User: Which surface of the target, a bacterial DUF4143 domain-containing protein, does this 63-residue minibinder cover?

Target: MGASWEGFATQQVVAAIEARADECHFWATHAGAELDLLVVRGNRRRGFEIERTESPKTTKSMHIALEDLELDSLDVVHAGQHTFPLSERIRAVAISDITSALDPLG

Starting binder: MSEEELIELFHRHARRFEKFYVKHGGKPNKDGSDTISLKEFGKEIKRLEKEHPDFVKELKKDE

Co-folded model of the target and the binder:
Amino acid sequence: MGASWEGFATQQVVAAIEARADECHFWATHAGAELDLLVVRGNRRRGFEIERTESPKTTKSMHIALEDLELDSLDVVHAGQHTFPLSERIRAVAISDITSALDPLG
Amino acid sequence: MSEEELIELFHRHARRFEKFYVKHGGKPNKDGSDTISLKEFGKEIKRLEKEHPDFVKELKKDE
């Protein structure tokens, strides 16, 4: 099985936050909203979207996930060069910045 | 199965979740949403490799 950019990025996130397998979740609704990675430890709920793009932007799924899953924050991991905010609780995180931008859950 | 392979399959299922997960034993929430942990997903893939090897073979074929 060949690795994908998205799979690699997901591996990097899981490693950087030191999440256990029982703390990592996929989430989706029948209405089509989805979140690639939800990480839960205690009362901390962090969302991650993995997008192979150099021009990340917010989506309806991200806003739905923020509200319905009560996320503390949502990071959009992308193929561009820079980490910057997209909105109040959503930021773009360059794949090269994962280790510096993400902290272990704690 | 390596952790890297498991994470890759986990990511791909997110893009095809409704067809794959529910069809092969996933348990959607009552509100129509569904959450599965990476740990439980690993157990399901191991079970499916034994019970439905053709399906797992197709899953590993990417795309």
């Amino acid at each position: 099985m060949g690795a994908s950019w998205e799979g690699f990025a997901t591996q990097q996130v899981v490693a950087a936050i030191e999440a256990r397998a029982d703390e990592c979740h996929f989430w989706a609704t029948h209405a089509g909203a989805e979140l690639d990675l939800l990480v839960v430890r205690g009362n901390r709920r962090r969302g991650f979207e993995i997008e192979r793009t150099e021009s990340p932007k917010t989506t309806k799924s991200m806003h739905i996930a923020l509200e319905d899953l009560e996320l503390d924050s949502l990071d959009v991991v992308h193929a561009g060069q820079h980490t910057f905010p997209l909105s109040e609780r959503i930021r773009a995180v360059a794949i090269s910045d994962i280790t510096s931008a993400l902290d272990p859950l704690g | 199965m390596s952790e890297e392979e498991l994470i890759e399959l986990f990511h791909r299922h997110a893009r095809r979740f409704e067809k794959f997960y529910v069809k092969h034993g996933g348990k959607p929430n009552k509100d129509g949403s569904d959450t599965i942990s990476l740990k439980e997903f690993g157990k399901e893939i191991k079970r499916l490799e034994k019970e439905h090897p053709d399906f797992v073979k197709e899953l590993k074929k990417d795309e």

Model: It covers the target's first helix and a nearby strand, running from Cys24 to Thr29. The binder's first helix lies against both, its strand pairs with the target's through backbone hydrogen bonds, and its second helix begins beside target Ala21 and Asp22. All structures and binding effects here are computed, not measured.

User: In trial 1, what does Arg12Asp/Lys60Ile do to the binder's affinity?

Model: It lowers the predicted affinity. Binder Arg12 and Lys60, in the first and third helices, only graze target Met1, and the variant cannot be placed reliably, so contacts don't explain the loss. The starting design remains the parent, the best so far, on which each trial builds.

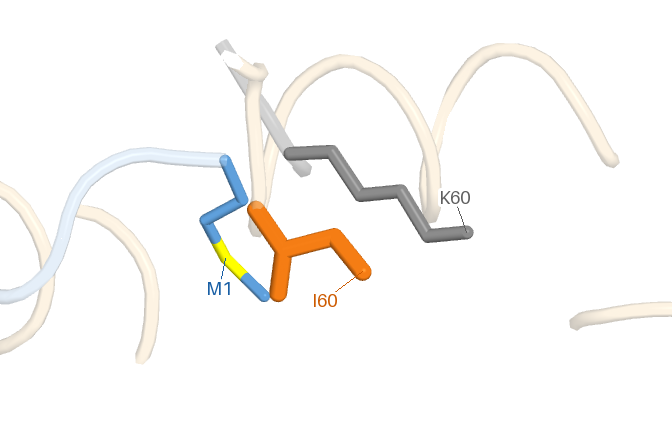
Lys60Ile near target Met1, overlaid on the parent's pose, with the old side chain gray, the new one orange and target residues blue. The close-ups each come from a single predicted structure, whose polar contacts are dashed; some don't hold up in repeat predictions, and the text doesn't count them.

User: Is Arg15His/Ile36Leu/Ser37Gln predicted to be the better binder in trial 2?

Model: No, it is predicted worse, with an uncertain placement. In the parent's strand, Ile36 makes a backbone hydrogen bond with target Phe26 and Ser37 rests on target His25, while helical Arg15 brushes target Glu34. The strand changes may disturb the pairing.

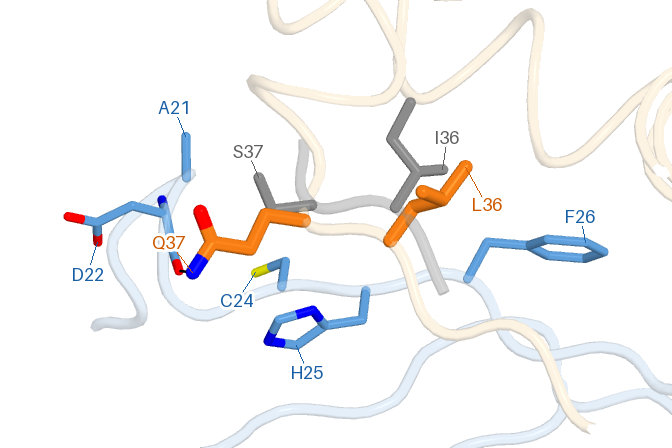
Ser37Gln and Ile36Leu beside target Cys24, His25 and Phe26.

User: Judge trial 3, Ser33Phe/Ile36Ser: does binding drop?

Model: Yes, predicted binding drops, and no dependable pose emerges. Phenylalanine may crowd the spot where binder loop residue Ser33 meets target Trp27, or serine may support the strand less well than isoleucine.

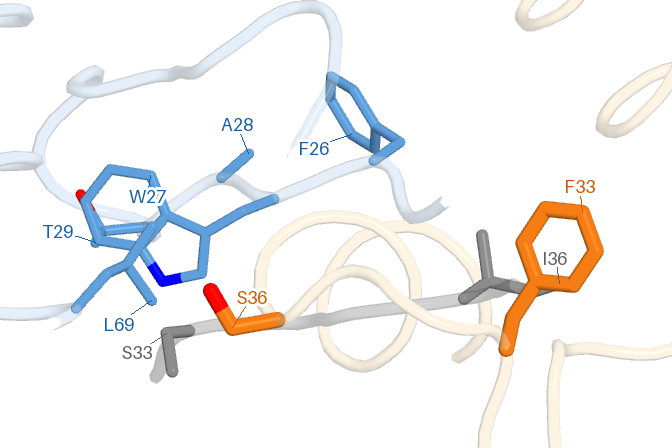
Ser33Phe/Ile36Ser overlaid on the parent's pose, near target Phe26 and Trp27.

User: Choose a label for trial 4, Arg15Lys/Ser37Glu: beneficial, detrimental or neutral.

Model: Detrimental, by prediction. Lysine keeps the binder's positive charge near target Glu34, but glutamate puts a longer, acidic side chain where serine touches target His25. With the variant's placement unresolved, either could be responsible.

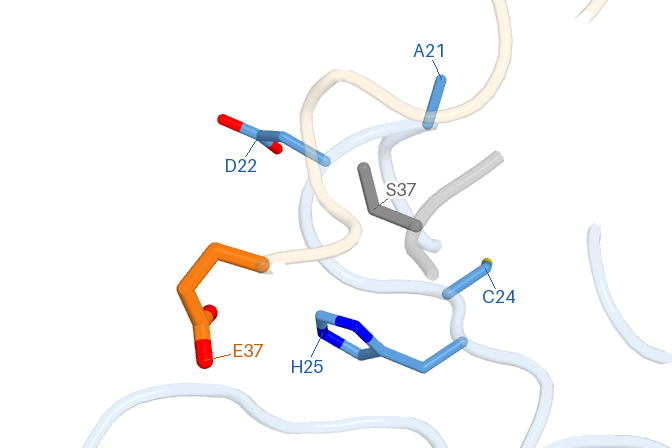
Ser37Glu overlaid on the parent's pose, near target Asp22 and His25.

User: Is trial 5, Glu4Ile/Ile36Trp, likely to make the binder stickier?

Model: No, it is expected to be less sticky. The parent's Glu4, in the first helix, contacts target Gln11, and its Ile36 pairs with target Phe26. Tryptophan may be too bulky there, though no trustworthy pose shows this.

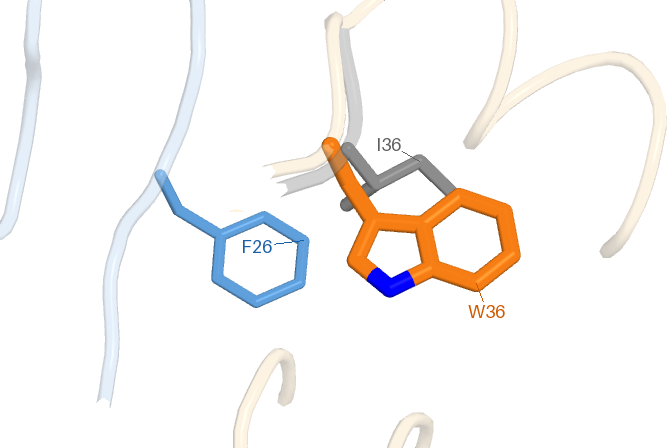
Ile36Trp beside target Phe26.

User: Does Asp34Phe/Glu63Gln outperform the parent in trial 6?

Model: Yes, by a large predicted margin. Binder strand position 34 keeps its backbone hydrogen bond with target Ala28 and now sets a ring against target Phe26. Binder Arg15 also gains a hydrogen bond to the backbone of target Gly32. The binder's last residue makes no lasting contact either way, so aromatic packing is the likelier cause. Both changes carry forward.

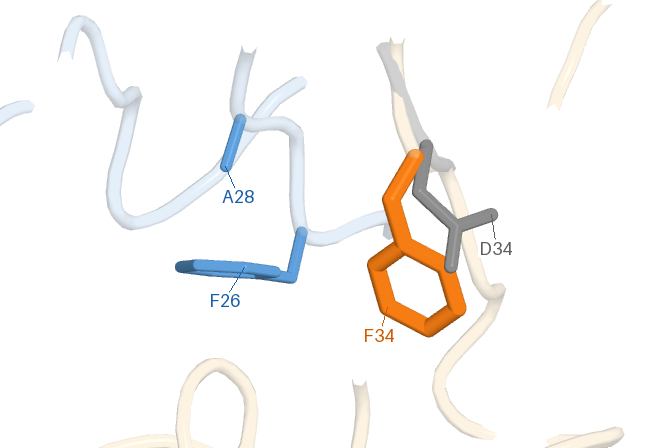
Asp34Phe with target Phe26 and Ala28.

User: What does Glu8Asp/His11Arg/Lys39Glu do to affinity in trial 7?

Model: It raises the predicted affinity. In the binder's first helix, Arg11 keeps histidine's contacts with target Glu6, Asp36 and Ile50, adding contact with Gly7, a salt bridge to Asp36 and a hydrogen bond to the Ile50 backbone. Binder Asp8 retains the hydrogen bonds to target Ser4 and nestles against Ala3 and Gly7. These gains plausibly outweigh placing binder Glu39 near the like charge of target Asp22. All three changes enter the parent.

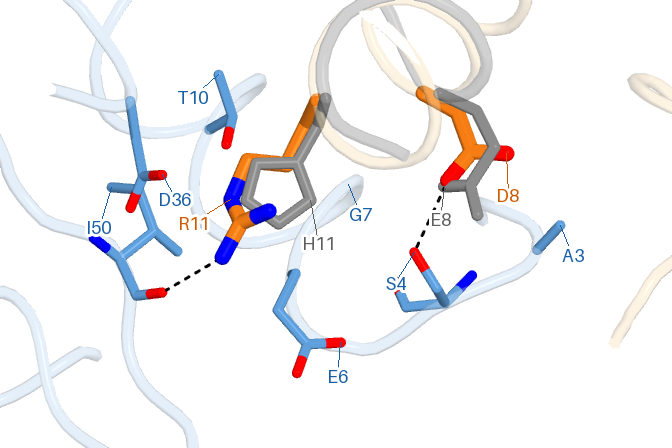
His11Arg and Glu8Asp with target Ser4, Glu6, Asp36 and Ile50.

User: Is Ser33Lys/Ile36Met the better binder in trial 8?

Model: No, it is predicted far worse, with no reliable placement. The parent's Ser33 fits against target Trp27 and Thr29, where lysine may be too long. Methionine also lacks the strand-favoring branched shape of binder Ile36.

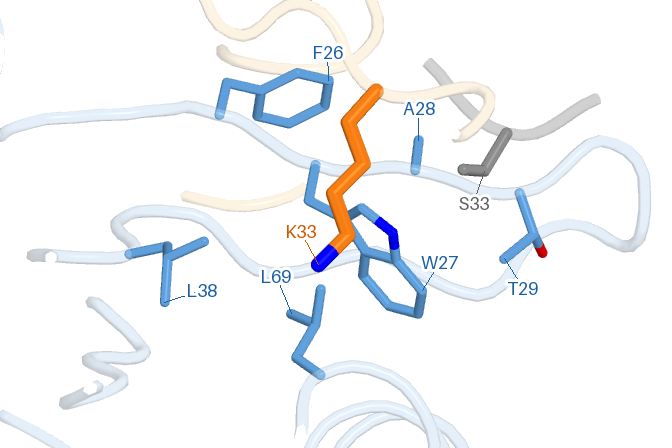
Ser33Lys overlaid on the parent's pose, near target Trp27 and Thr29.

User: In trial 9, does binding drop with Ile7Arg/Asp8Leu/Glu39Pro?

Model: Yes, predicted binding drops sharply, and the binder shifts. Its Ile7 lies on target Thr10, Gln11 and Val14, whereas arginine meets Thr10 and Phe26. Binder Leu8 loses the hydrogen bonds to target Ser4, and Pro39, lacking an amide hydrogen, loses the backbone bond to target Ala21.

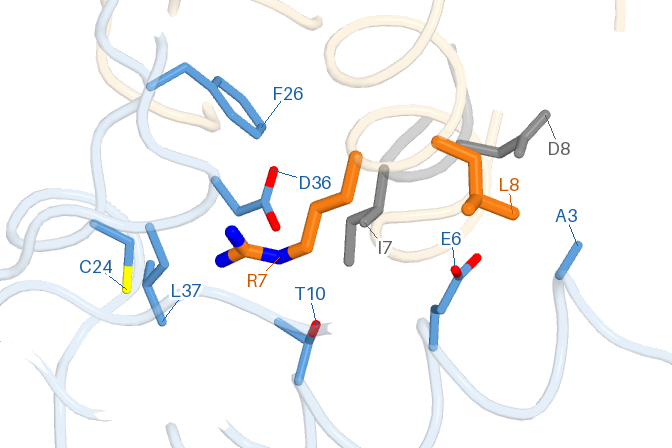
Ile7Arg and Asp8Leu near target Glu6, Thr10 and Phe26, with the parent overlaid on the new pose.

User: Is trial 10, Arg15Lys/Leu38Gln, beneficial, detrimental or neutral?

Model: Strongly detrimental in the prediction. The parent's Arg15 now touches target Phe26 and forms a salt bridge with Glu34. Its Leu38, in the second helix, sits against target Ala21 and Cys24. Polar glutamine may suit that nonpolar patch poorly, but the variant's pose is uncertain.

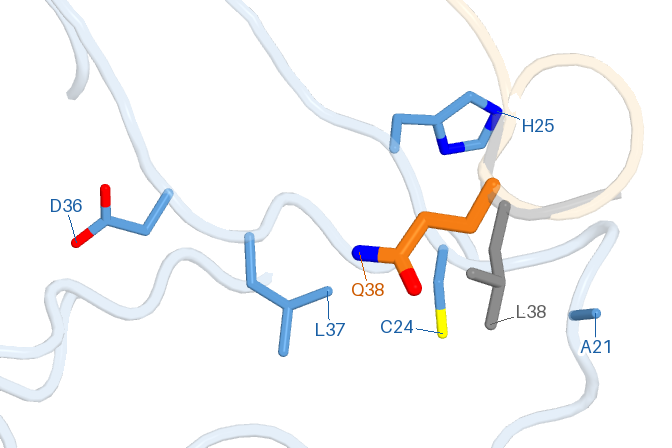
Leu38Gln near target Ala21 and Cys24.

User: Is Arg11Ser/Glu39Asp likely to make the binder stickier in trial 11?

Model: No, it is modelled as less sticky. Binder Ser11 hydrogen-bonds to the backbone of target Gly7 but gives up the links to Asp36 and Ile50. Binder Asp39 keeps its backbone bond to target Ala21, so losing arginine's reach and charge probably matters more.

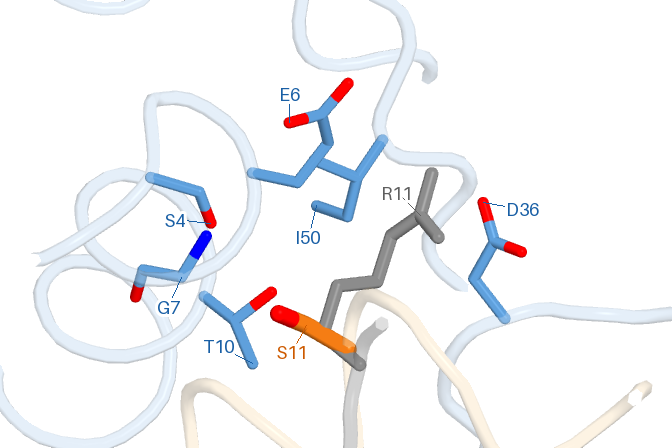
Arg11Ser with target Gly7, Asp36 and Ile50.

User: Does trial 12, Pro28Leu/Glu39Lys, outperform the parent?

Model: Yes, it is predicted to bind far better. Restoring binder Lys39 keeps the contacts with target Ala21 and Asp22 while removing the like-charge pairing, and binder Ile36 gains packing against target Phe26. Charge relief is a plausible reason, although Leu28, in a binder loop without steady target contact there, could help indirectly. Both changes carry forward.

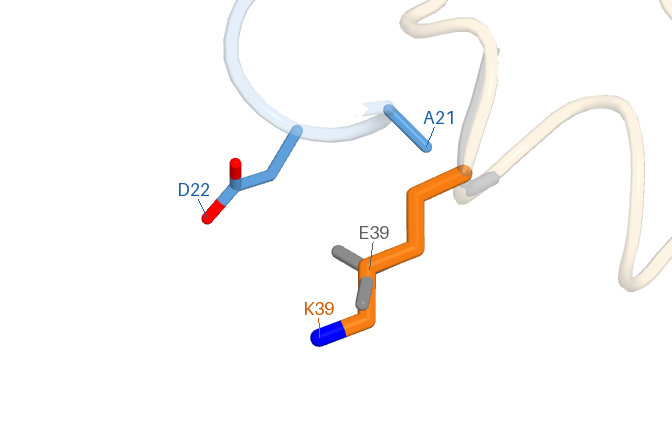
Glu39Lys beside target Ala21 and Asp22.

User: What does Arg15Tyr/Thr35Ile do to affinity in trial 13?

Model: It greatly lowers the computed affinity. Binder Tyr15 loses the salt bridge to target Glu34 and only skims Phe26. Binder Ile35 keeps contact with target His25 and adds Trp27, but binder Ser33 loses its hold on that tryptophan.

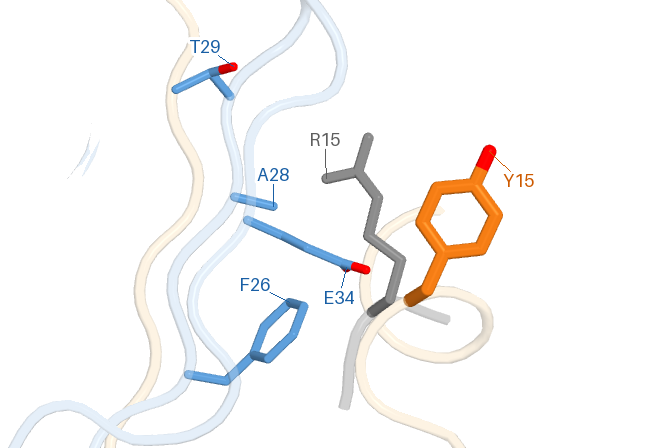
Arg15Tyr near target Phe26 and Glu34.

User: Is Asp8Tyr/Arg11Tyr/Phe34Ile the better binder in trial 14?

Model: No, it is predicted much worse. The tyrosines still touch the target, but the hydrogen bonds to its Ser4 and the salt bridge to its Asp36 vanish. Binder Ile34 stays paired with target Ala28 yet loses contact with Phe26. Bulk seems a poor substitute for matched chemistry.

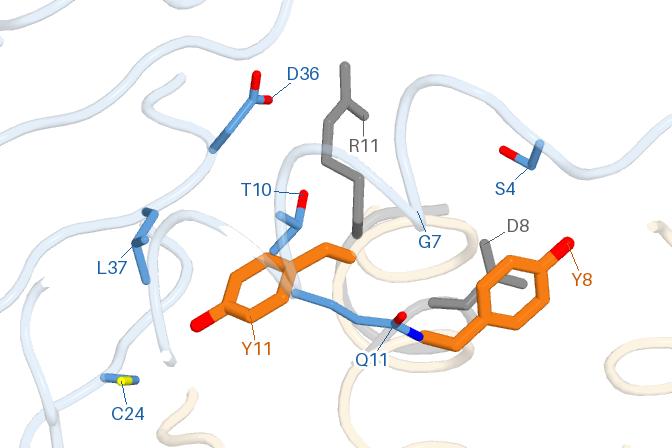
Arg11Tyr and Asp8Tyr with target Ser4, Gly7 and Asp36.

User: Judge trial 15, Arg15Gln/Asp31Tyr: does binding drop?

Model: Yes, modelled binding falls steeply. Neutral Gln15 on the binder loses the salt bridge to target Glu34. Binder loop position 31, formerly grazing target His30, now reaches Glu67 and Asp68. The pose shifts, and the first helix loses some of its contacts.

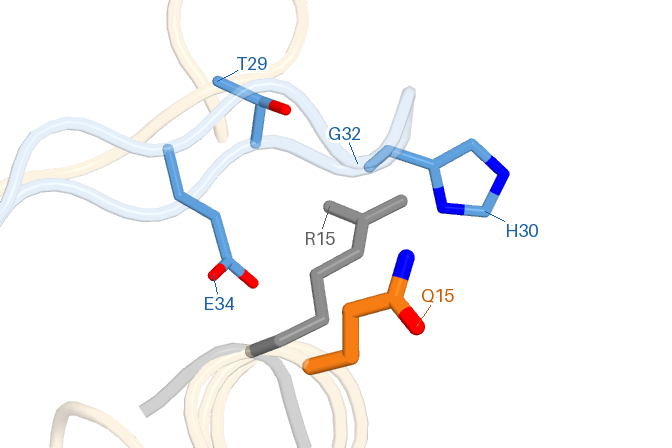
Arg15Gln near target His30, Gly32 and Glu34, with the parent overlaid on the new pose.

User: Which label fits trial 16, Asp8Trp/Phe10Tyr: beneficial, detrimental or neutral?

Model: Detrimental, with a large predicted loss. Binder Trp8 touches only target Ala3, forfeiting the hydrogen bonds to Ser4. Binder Tyr10 keeps contact with target Phe26 but loses His25. Either change could contribute.

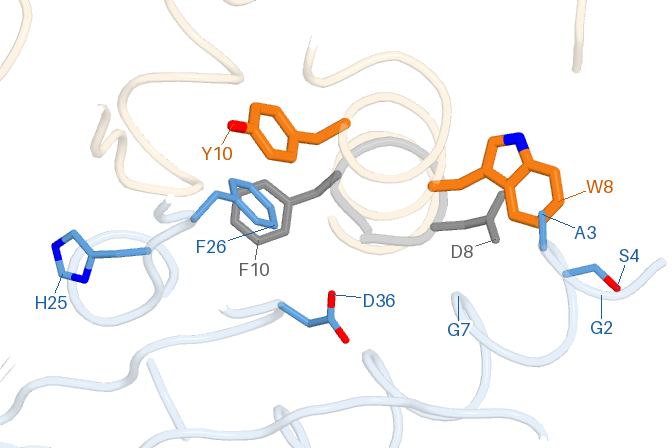
Asp8Trp/Phe10Tyr with target Ala3, Ser4, His25 and Phe26.

User: Is Arg11Ser/Arg15Asn/Asp31Thr likely to make the binder stickier in trial 17?

Model: No, it is expected to be far less sticky. The shorter, neutral replacements for the arginines still touch the target but lose the salt bridges to its Asp36 and Glu34. That probably matters more than binder position 31 losing its faint contact with target His30.

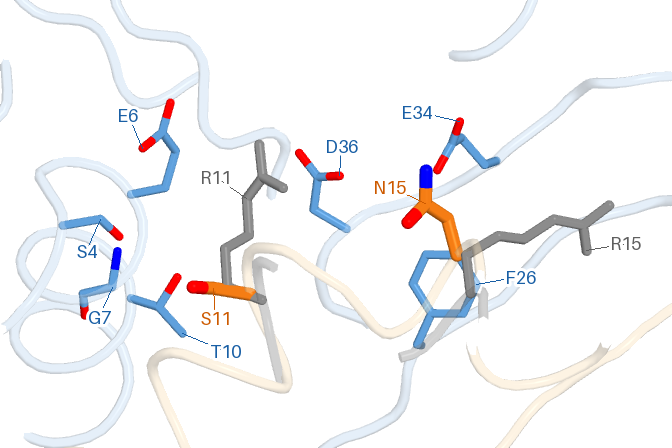
Arg11Ser and Arg15Asn with target Phe26, Glu34 and Asp36.

User: Which design is best overall?

Model: The trial 12 variant, predicted to bind far better than the start. It carries Glu8Asp/His11Arg/Pro28Leu/Asp34Phe/Glu63Gln.

Its sequence: MSEEELIDLFRRHARRFEKFYVKHGGKLNKDGSFTISLKEFGKEIKRLEKEHPDFVKELKKDQ

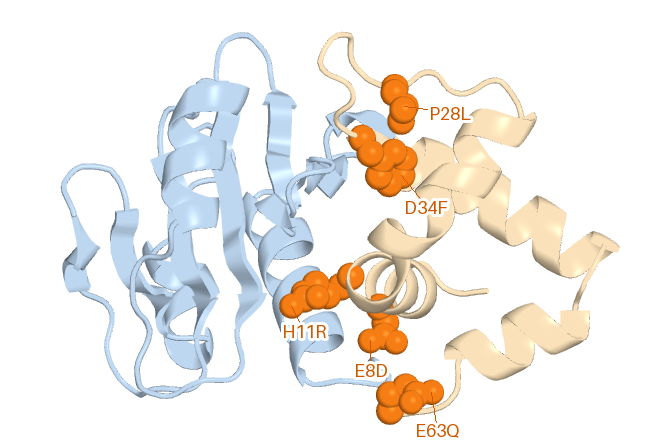
The final complex, with the target pale blue, the binder pale orange and side chains that differ from the start as orange spheres.

User: What does this target want from a binder?

Model: On the binder's first helix, the predictions favor arginines at 11 and 15 to reach target Asp36 and Glu34, and a short hydrogen-bond acceptor, aspartate, at 8 for target Ser4. Binder Ile7 and Phe10 supply nonpolar packing.

Along the binder's strand, they favor intact backbone pairing, with Phe34 and Ile36 against target Phe26, flanked by small serines at binder positions 33 and 37. The second helix does best with nonpolar Leu38 against target Ala21 and Cys24, and Lys39 beside target Asp22.

They disfavor removing either arginine, putting bulk at binder position 8, replacing Ile36, and using proline or probably an acid at 39. Every trial combines changes, so each of these preferences is an inference.